The target is a glycosyltransferase sugar-binding region containing DXD motif-containing protein from Bacteroidales.

Target sequence: MYNVMIPKIIHYCWFGGKPLPPKAKKYIESWKKFCPDYEIKEWNESNFDVHCCRYVEEAYNAKKWAFVSDYARFLALYNEGGIYFDTDIEVLKPFDNLLGCGAFFGFGWETLTLPVFGASKALIVIERFYTTMNKEHLFKQMVLMIYLR

Starting minibinder sequence: VSDEDLRAGLVIVLPKSYVEEKLSSPEGAEEFKKALEKEIEKFKKEYEKRLPNEDKGKYDKEAAAALQDRAGEAAKDPNNVIFMFHPGRR

Backbone model:
């Protein structure tokens, strides 16, 4: 197995076609400030196939942007590697010291969500972890959405 | 575990092969998810017990940096998979 570092690419997702809120732009400026040599890549309808699978297409048609993002973020890191941030993450110091591991995952306090994580390209752990975490979440959320409609 | 460490958050470090083995079946993956959730809940209970008046929504710069420094030591090993949980958003 090669010792491939996590690449210096920061991914974020923004679906739905609306402009980024000022607050999200402020958070992204913190990413640029502390990680100035990282590429910052937005995933949206222009570069992510929202019809790539049944789950994503149904979520997109239902205007459930967070569900689309749940899938897109893991796929982006699986295909390209790097770090994912939700657009409400403020960066306070460089992330360079985390790039040496196989993967890292940051969880939120209020819910078991994954607003921050990083991985090297094509890491099987990220694919299996994402599939496991999202299988029940996606199913539960879809059922709730149908019921509440 | 000091109050400072508790304020910074939880770091769990596991070998990549162990995580891959656990996630190789639906049963192992569910067991892994529940074990991770249990460790996070255990941390939350200790946090609430020892730091009950702390504003969890307040982002403490020093605490967040300390958590990342702890994870950074583990990140020197490419075979480590690191799970971080902290009181606020970074």
């Amino acid at each position: 197995m090669y010792n491939v570092m996590i690449p210096k690419i920061i991914h974020y997702c923004w679906f739905g076609g609306k402009p980024l809120p000022p607050k999200a732009k402020k958070y992204i400026e913190s990413w640029k400030k502390f990680c100035p040599d990282y590429e910052i890549k937005e995933w949206n309808e222009s570069n992510f196939d929202v019809h790539c699978c049944r789950y994503v297409e149904e979520a997109y048609n239902a205007k459930k942007w967070a569900f689309v993002s749940d899938y897109a973020r893991f796929l982006a890191l699986y295909n390209e590697g790097g770090i994912y941030f939700d657009t409400d993450i403020e960066v306070l110091k460089p992330f360079d010291n985390l790039l040496g591991c196989g993967a890292f995952f940051g969880f939120g306090w209020e819910t078991l969500t994954l607003p921050v994580f990083g991985a090297s390209k094509a890491l099987i752990v990220i694919e299996r972890f994402y599939t496991t975490m999202n299988k029940e979440h996606l199913f539960k959320q879809m059922v709730l959405m149908i019921y509440l409609r | 575990v000091s109050d400072e460490d508790l304020r910074a958050g939880l770091v769990i470090v596991l070998p990549k092969s162990y995580v891959e083995e656990k996630l190789s079946s639906p049963e192992g993956a569910e067991e892994f998810k529940k074990a991770l959730e249990k460790e996070i809940e255990k941390f939350k209970k200790e946090y609430e017990k020892r730091l009950p008046n702390e504003d969890k929504g307040k982002y403490d710069k020093e605490a967040a940096a300390a958590l990342q420094d702890r994870a950074g030591e583990a990140a020197k090993d490419p075979n480590n998979v690191i799970f971080m949980f902290h009181p606020g958003r970074r």

All structures and binding outcomes described here come from computation, not from experiment.

## Variant 1: P78I/F85E

The binder substitutions P78I/F85E greatly reduced predicted binding, so the starting sequence remained the working design. Binder F85 had rested against target F107, G108 and W109, while binder P78 made a backbone hydrogen bond with target G102. The variant could not be placed reliably on the target. Putting a charged glutamate against an aromatic patch is a plausible cause, although losing the loop proline may also have mattered.

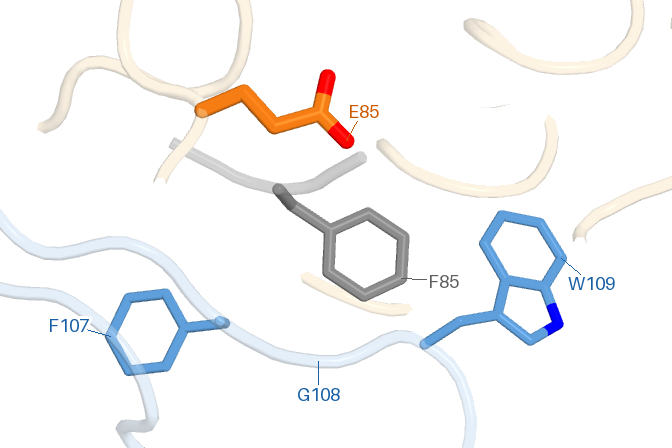
F85E near target F107, G108 and W109, with the variant laid onto the earlier pose, the old side chain gray, the new one orange and target residues blue. The close-ups each come from a single predicted structure, whose polar contacts are dashed; some don't hold up in repeat predictions, and the text doesn't count them.

## Variant 2: Y59I/N80H

Y59I/N80H left predicted binding essentially unchanged and was not kept. Binder position 59 lost its contact with target L92, while binder V19 gained one with target V125. In the binder's second strand, H80 preserved the hydrogen bond to target G102. That bond joins two backbones, which probably explains why a different side chain was tolerated.

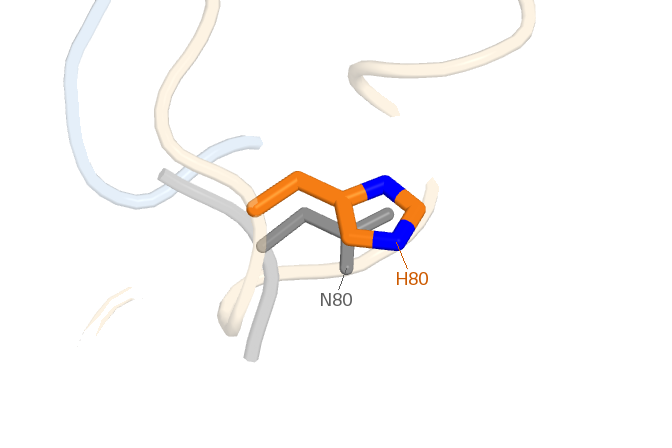
N80H, with no target residue near enough to be drawn.

## Variant 3: E30Y/L36F/R90Q

E30Y/L36F/R90Q was predicted to be harmless but offered no advantage, and the working design stood. Binder F36 kept the leucine's contacts with target F107 and F129 and also reached M133. Binder position 30 had no consistent partner before or after, and Q90 only grazed target D88 and I89. Touching more of the target does not necessarily improve a design.

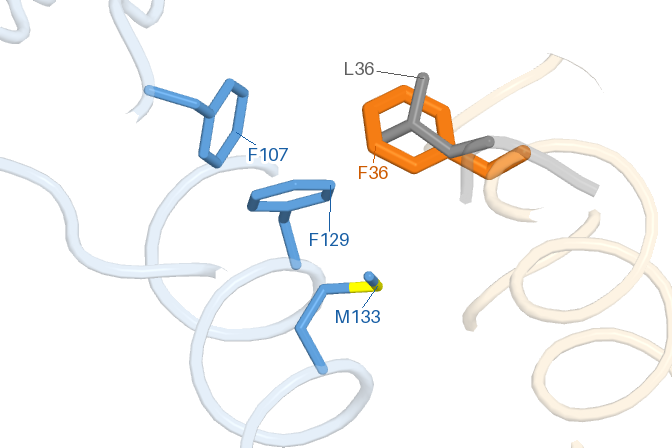
L36F with target F107, F129 and M133.

## Variant 4: L51F/K61R/A65I

With L51F/K61R/A65I the modelled interaction got stronger, and this became the working design. In the binder's fourth helix, R61 stayed against target L92 and added a salt bridge to target E90. Binder A65 had only brushed target K93, whereas I65 settled against target L92. Binder position 51 made no lasting contact in either form.

Arginine's reach toward an acid and isoleucine's larger hydrophobic surface could both have helped, but their effects were not separated here. Binder H86 also gained a backbone hydrogen bond with target F107.

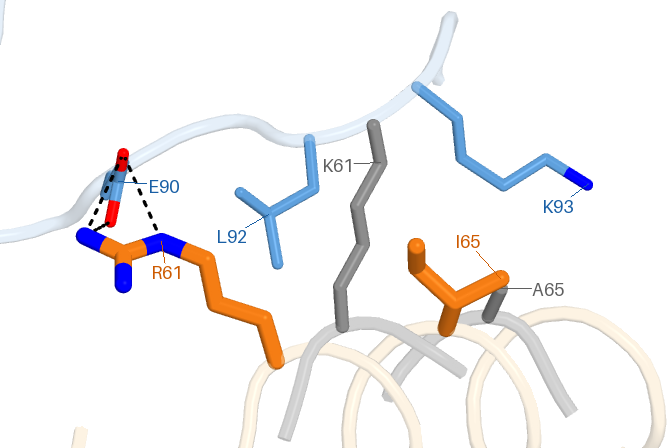
K61R and A65I with target E90, L92 and K93.

## Variant 5: Q68I/P78G

Q68I/P78G was predicted to bind far worse and was dropped. From the fourth helix, binder Q68 had lain against target K93, F95 and L98 and formed hydrogen bonds with target N97 and the backbone of P94. Isoleucine, whose side chain cannot form hydrogen bonds, retained only the contact with target L98. Losing this network is the likeliest explanation. Binder G78 still bonded to target G102, though glycine may have loosened the loop.

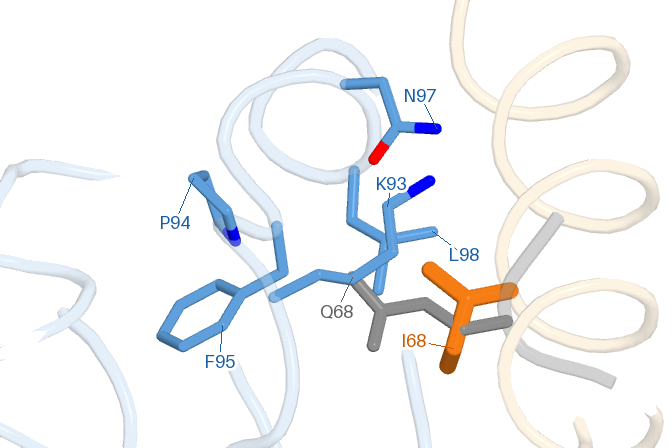
Q68I with target K93, P94, F95, N97 and L98.

## Variant 6: F32L/Y47R

Predicted binding was about the same after F32L/Y47R, and neither substitution was retained. Both sit in the binder's third helix, where position 32 had no stable target contact with either side chain. Binder R47 lay against target W109 as the tyrosine had, perhaps because arginine's flat, charged end also suits an aromatic face. Binder K56 lost its contact with target W109, and binder H86 its bond to target F107, at no evident net cost.

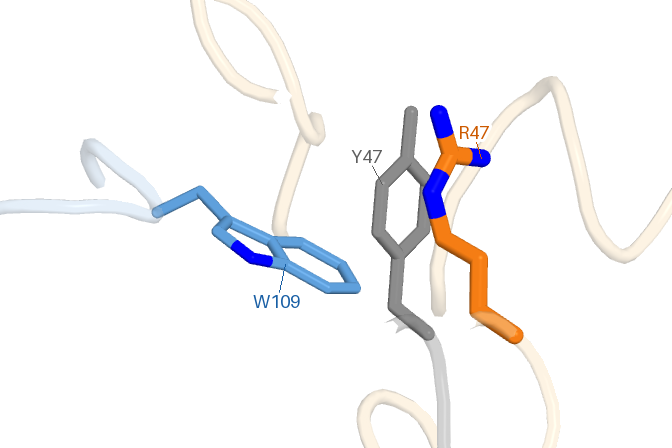
Y47R beside target W109.

## Variant 7: L36E/R61W

L36E/R61W weakened the modelled interaction and was set aside. Binder W61 still touched target L92, but an uncharged ring could not maintain the salt bridge with target E90, a likely source of the decline. Binder position 36 had no persistent target contact before or after, although replacing a hydrophobic residue with an acid could have carried its own cost.

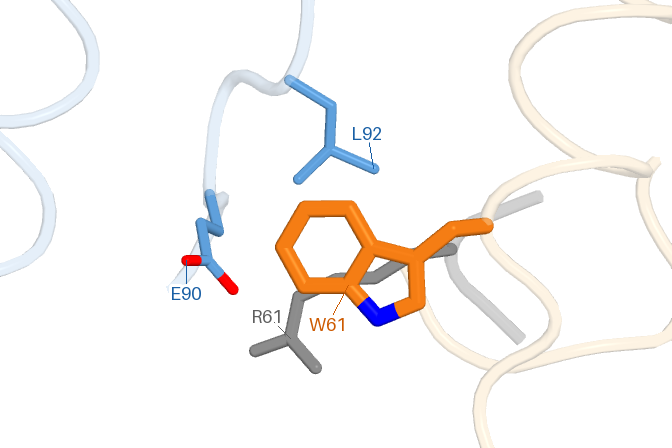
R61W with target E90 and L92.

## Variant 8: V81I/F83Y

V81I/F83Y improved predicted binding, and both substitutions entered the working design. In the binder's second strand, V81 had touched only target F105, while the larger I81 also reached G102 and A103. Binder Y83 sat against target F105 and F107, just as the phenylalanine had. Elsewhere, binder I40 met target F107, and binder Y59 formed a hydrogen bond to target E90. A closer fit along the strand may explain the gain, but neither substitution can be credited alone.

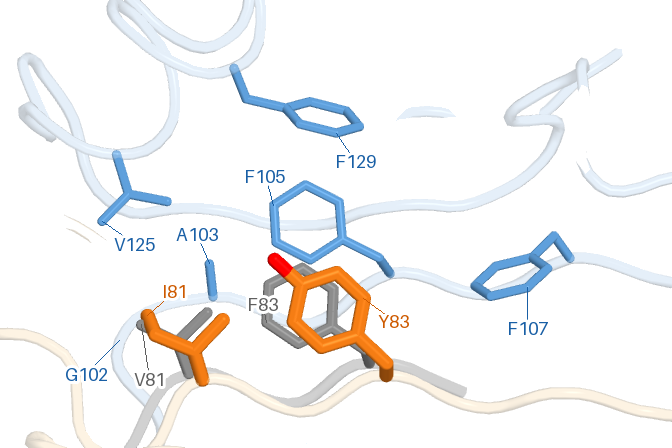
V81I and F83Y with target G102, A103, F105, F107, V125 and F129.

## Variant 9: P78R/R89A

The loop substitutions P78R/R89A were predicted to be harmful and were not adopted. Binder R78 kept the backbone bond to target G102 and added one to G100, while binder position 89 had no regular partner in either form. These local contacts do not explain the result. Farther away, binder I40 and M84 lost contact with target F107 and G106, respectively, so proline's rigidity may have helped position the neighbouring strand.

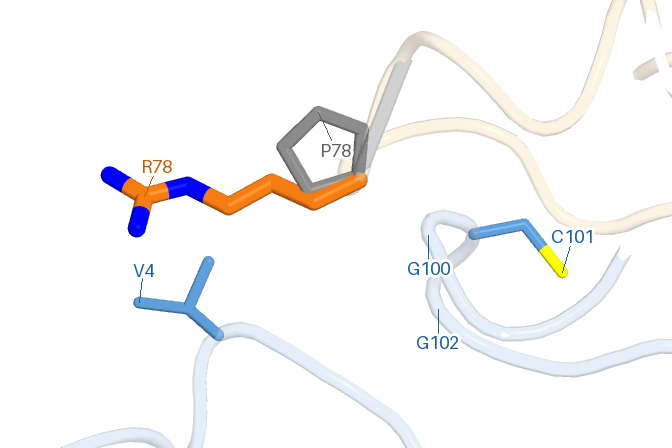
P78R with target V4, G100, C101 and G102.

## Variant 10: D69E/A71M

The modelled interaction became much weaker with D69E/A71M, leaving the working design as it was. In the fourth helix, binder E69 preserved the aspartate's salt bridge to target K93, and binder M71 pressed against target L98, which alanine had scarcely reached. Binder Y59 lost its hydrogen bond to target E90, but the contacts do not account for so large a decline. Two longer side chains may have crowded the helix against the target.

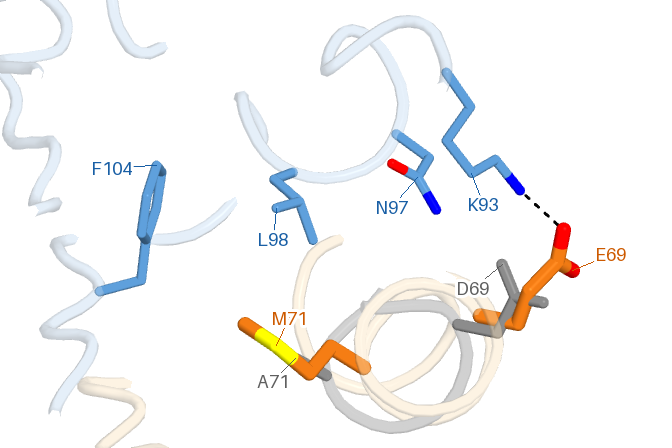
D69E and A71M with target K93, N97, L98 and F104.

## Variant 11: R61K/Y83F

R61K/Y83F, which restored two starting residues, was predicted to bind worse and was discarded. Binder K61 kept both the salt bridge to target E90 and the contact with L92, and binder F83 still met target F105 and F107. The losses lay elsewhere: binder Y59 left target E90, and binder I40 left target F107. Arginine, tyrosine or both may therefore have helped indirectly, by supporting other contacts.

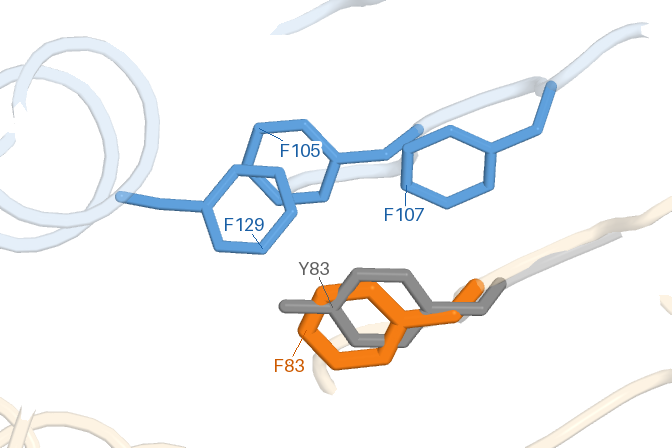
Y83F with target F105, F107 and F129.

## Variant 12: L23F/R61S

Predicted binding fell sharply with L23F/R61S, so the pair was not carried forward. In the second helix, binder L23 had only skimmed target V125 and R128. F23 engaged both, along with target M145 and L148, and the binder shifted on the target. Meanwhile, the short binder S61 lost the salt bridge to target E90 and hardly reached L92. That loss, the shift or both probably outweighed the new contacts.

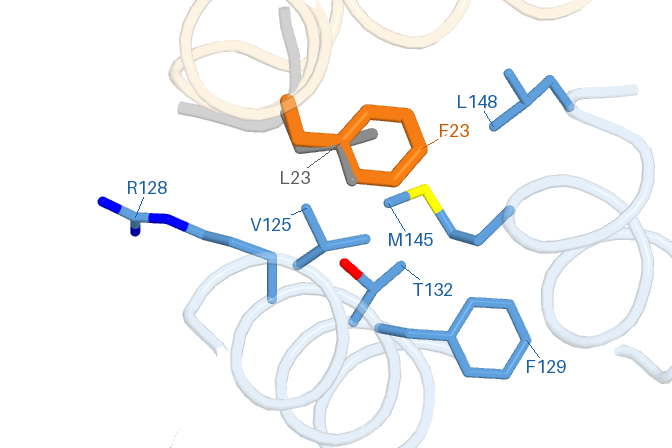
L23F with target V125, R128, F129, T132, M145 and L148.

## Variant 13: A64N/R90M

A64N/R90M was predicted to be helpful and joined the working design. At the binder's C-terminus, R90 had formed salt bridges with target D86 and D88, whereas M90 lay against target G106, F107 and G108. Binder H86 gained a backbone bond with target W109, and binder R89 a hydrogen bond to target Y27. Binder N64, like the alanine, only grazed target L92.

The contacts suggest that a flexible hydrophobic side chain secured the end of the strand better than the salt bridges had, though a contribution from A64N cannot be excluded.

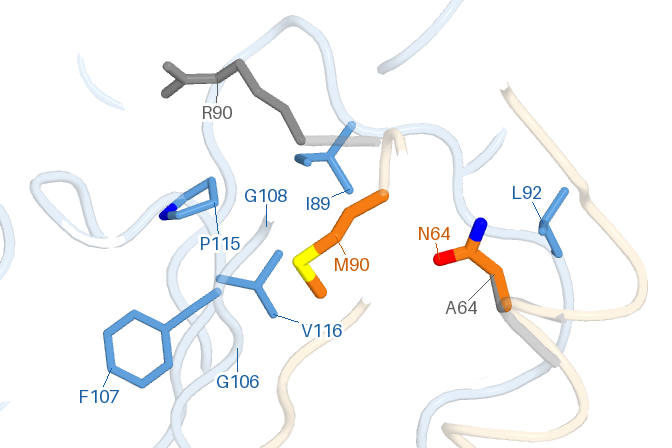
A64N and R90M with target I89, L92, G106, F107, G108, P115 and V116.

## Variant 14: L23D/N64W/A75L

L23D/N64W/A75L reduced predicted binding and was not kept. Binder A75 had nestled against target L98 and C101, with a backbone bond to the latter. Leucine lost all of this, and binder Q68 lost a hydrogen bond to target N97 and its contact with L98. Binder W64 gained a bond to the backbone of target E90, while binder D23 kept target R128 but lost V125. Added bulk at binder position 75 or 64 plausibly unseated the fourth helix.

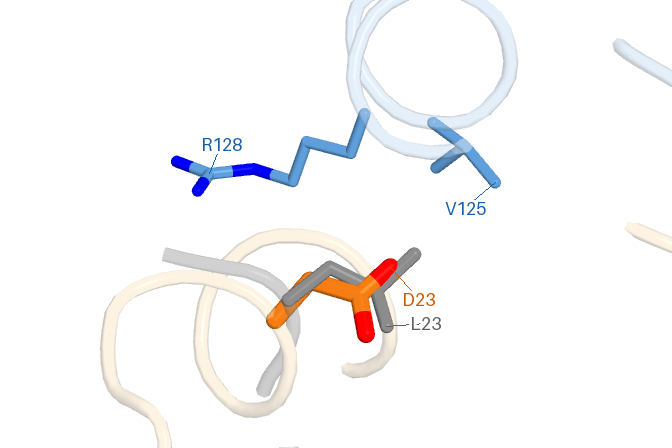
L23D with target V125 and R128.

## Variant 15: S24Y/F85N

S24Y/F85N made the modelled interaction far weaker, and the working design was retained. The binder adopted a different pose, with N85 holding none of the phenylalanine's contacts with target F107, G108 and W109. Binder S24 had lightly touched target R128, but Y24 met target Y2, V4, A122 and L123 and bonded to S120. As in variant 1, a polar residue at binder position 85 accompanied a large decline, suggesting that the phenylalanine anchors the interface.

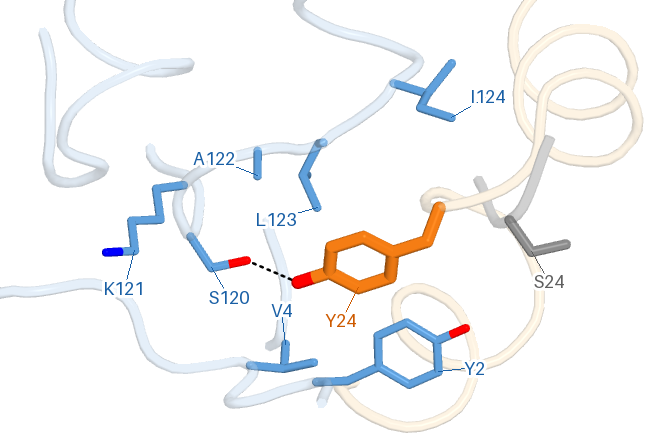
S24Y near target Y2, V4, S120, A122 and L123, with the earlier binder laid onto the variant's pose.

## Variant 16: L23D/Y83L

With L23D/Y83L, predicted binding was effectively unchanged, and the pair was not adopted. Binder D23 gave up target V125 but formed a salt bridge with R128. Binder L83 stayed on target F105 and exchanged F107 for F129. Unless opposing effects cancelled, both positions tolerate some variety, which points toward N64W or A75L as the problem in variant 14.

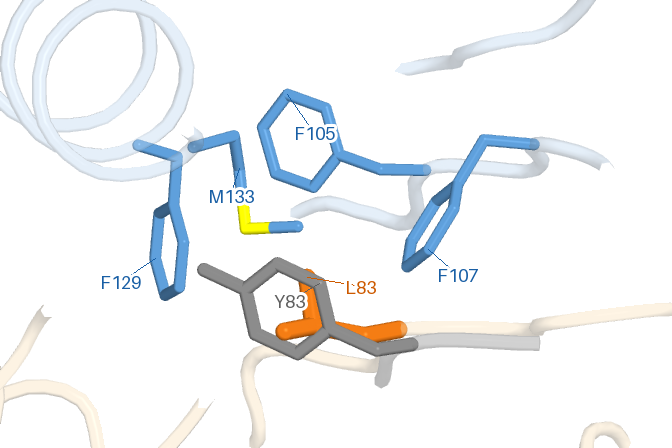
Y83L with target F105, F107, F129 and M133.

## Variant 17: I81V/I82V

I81V/I82V was predicted to bind about as well as the working design and did not replace it. Binder V81 kept target F105 but lost G102 and A103. Binder V82 lost target F104 while retaining C101 and the backbone bonds to A103 and F105. Valine suits strands well, and the preserved backbone pairing probably made the smaller side chains acceptable.

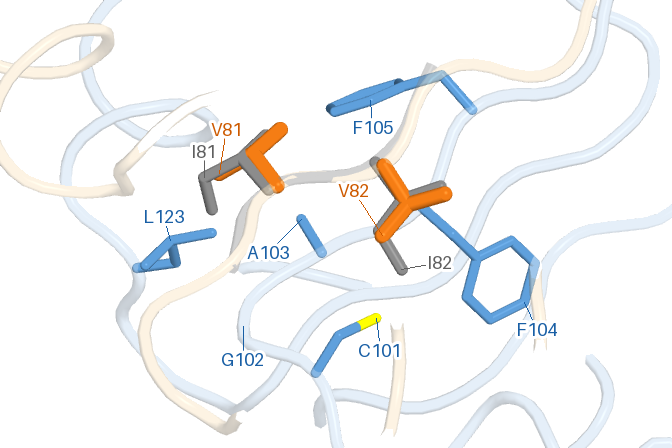
I81V and I82V with target C101, G102, A103, F104, F105 and L123.

## The final design

The best design was variant 13, carrying L51F/K61R/A64N/A65I/V81I/F83Y/R90M. It was predicted to bind far better than the starting sequence, and its interface was modelled with confidence.

Final sequence: VSDEDLRAGLVIVLPKSYVEEKLSSPEGAEEFKKALEKEIEKFKKEYEKRFPNEDKGKYDREANIALQDRAGEAAKDPNNIIYMFHPGRM

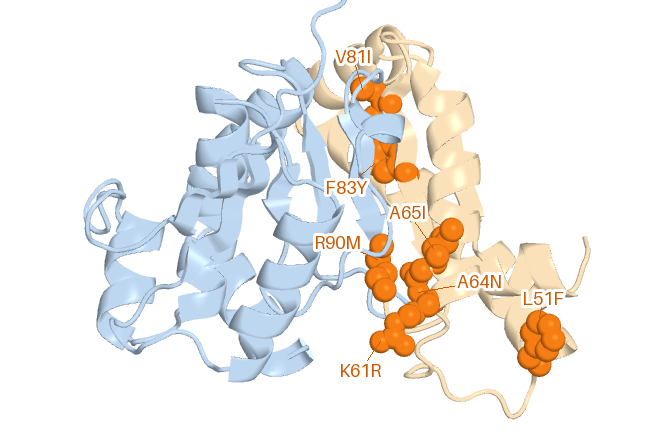
The whole final complex, with the target pale blue, the binder pale orange and side chains that differ from the start shown as orange spheres.

## What this target wants from a binder

The predictions favor a binder strand, spanning positions 80 to 86, that pairs backbone to backbone with the target from G102 to W109. Hydrophobic or aromatic side chains suit binder positions 81 to 85, with some latitude in size at 81 to 83. Phenylalanine at 85, facing target F107 and W109, appears especially important, and methionine at binder position 90 extends the contact with this patch.

Along the binder's fourth helix, they favor arginine at 61 for target E90, isoleucine at 65 for target L92, glutamine at 68 for hydrogen bonds to target P94 and N97, and aspartate at 69 for target K93. Small residues at binder positions 71 and 75, followed by proline at 78, appear to suit the approach to the strand.

The predictions argue against making binder position 85 polar, replacing R61, Q68 or P78, or adding bulk where the fourth helix already fits closely. Because the substitutions came in groups, each of these preferences remains an inference.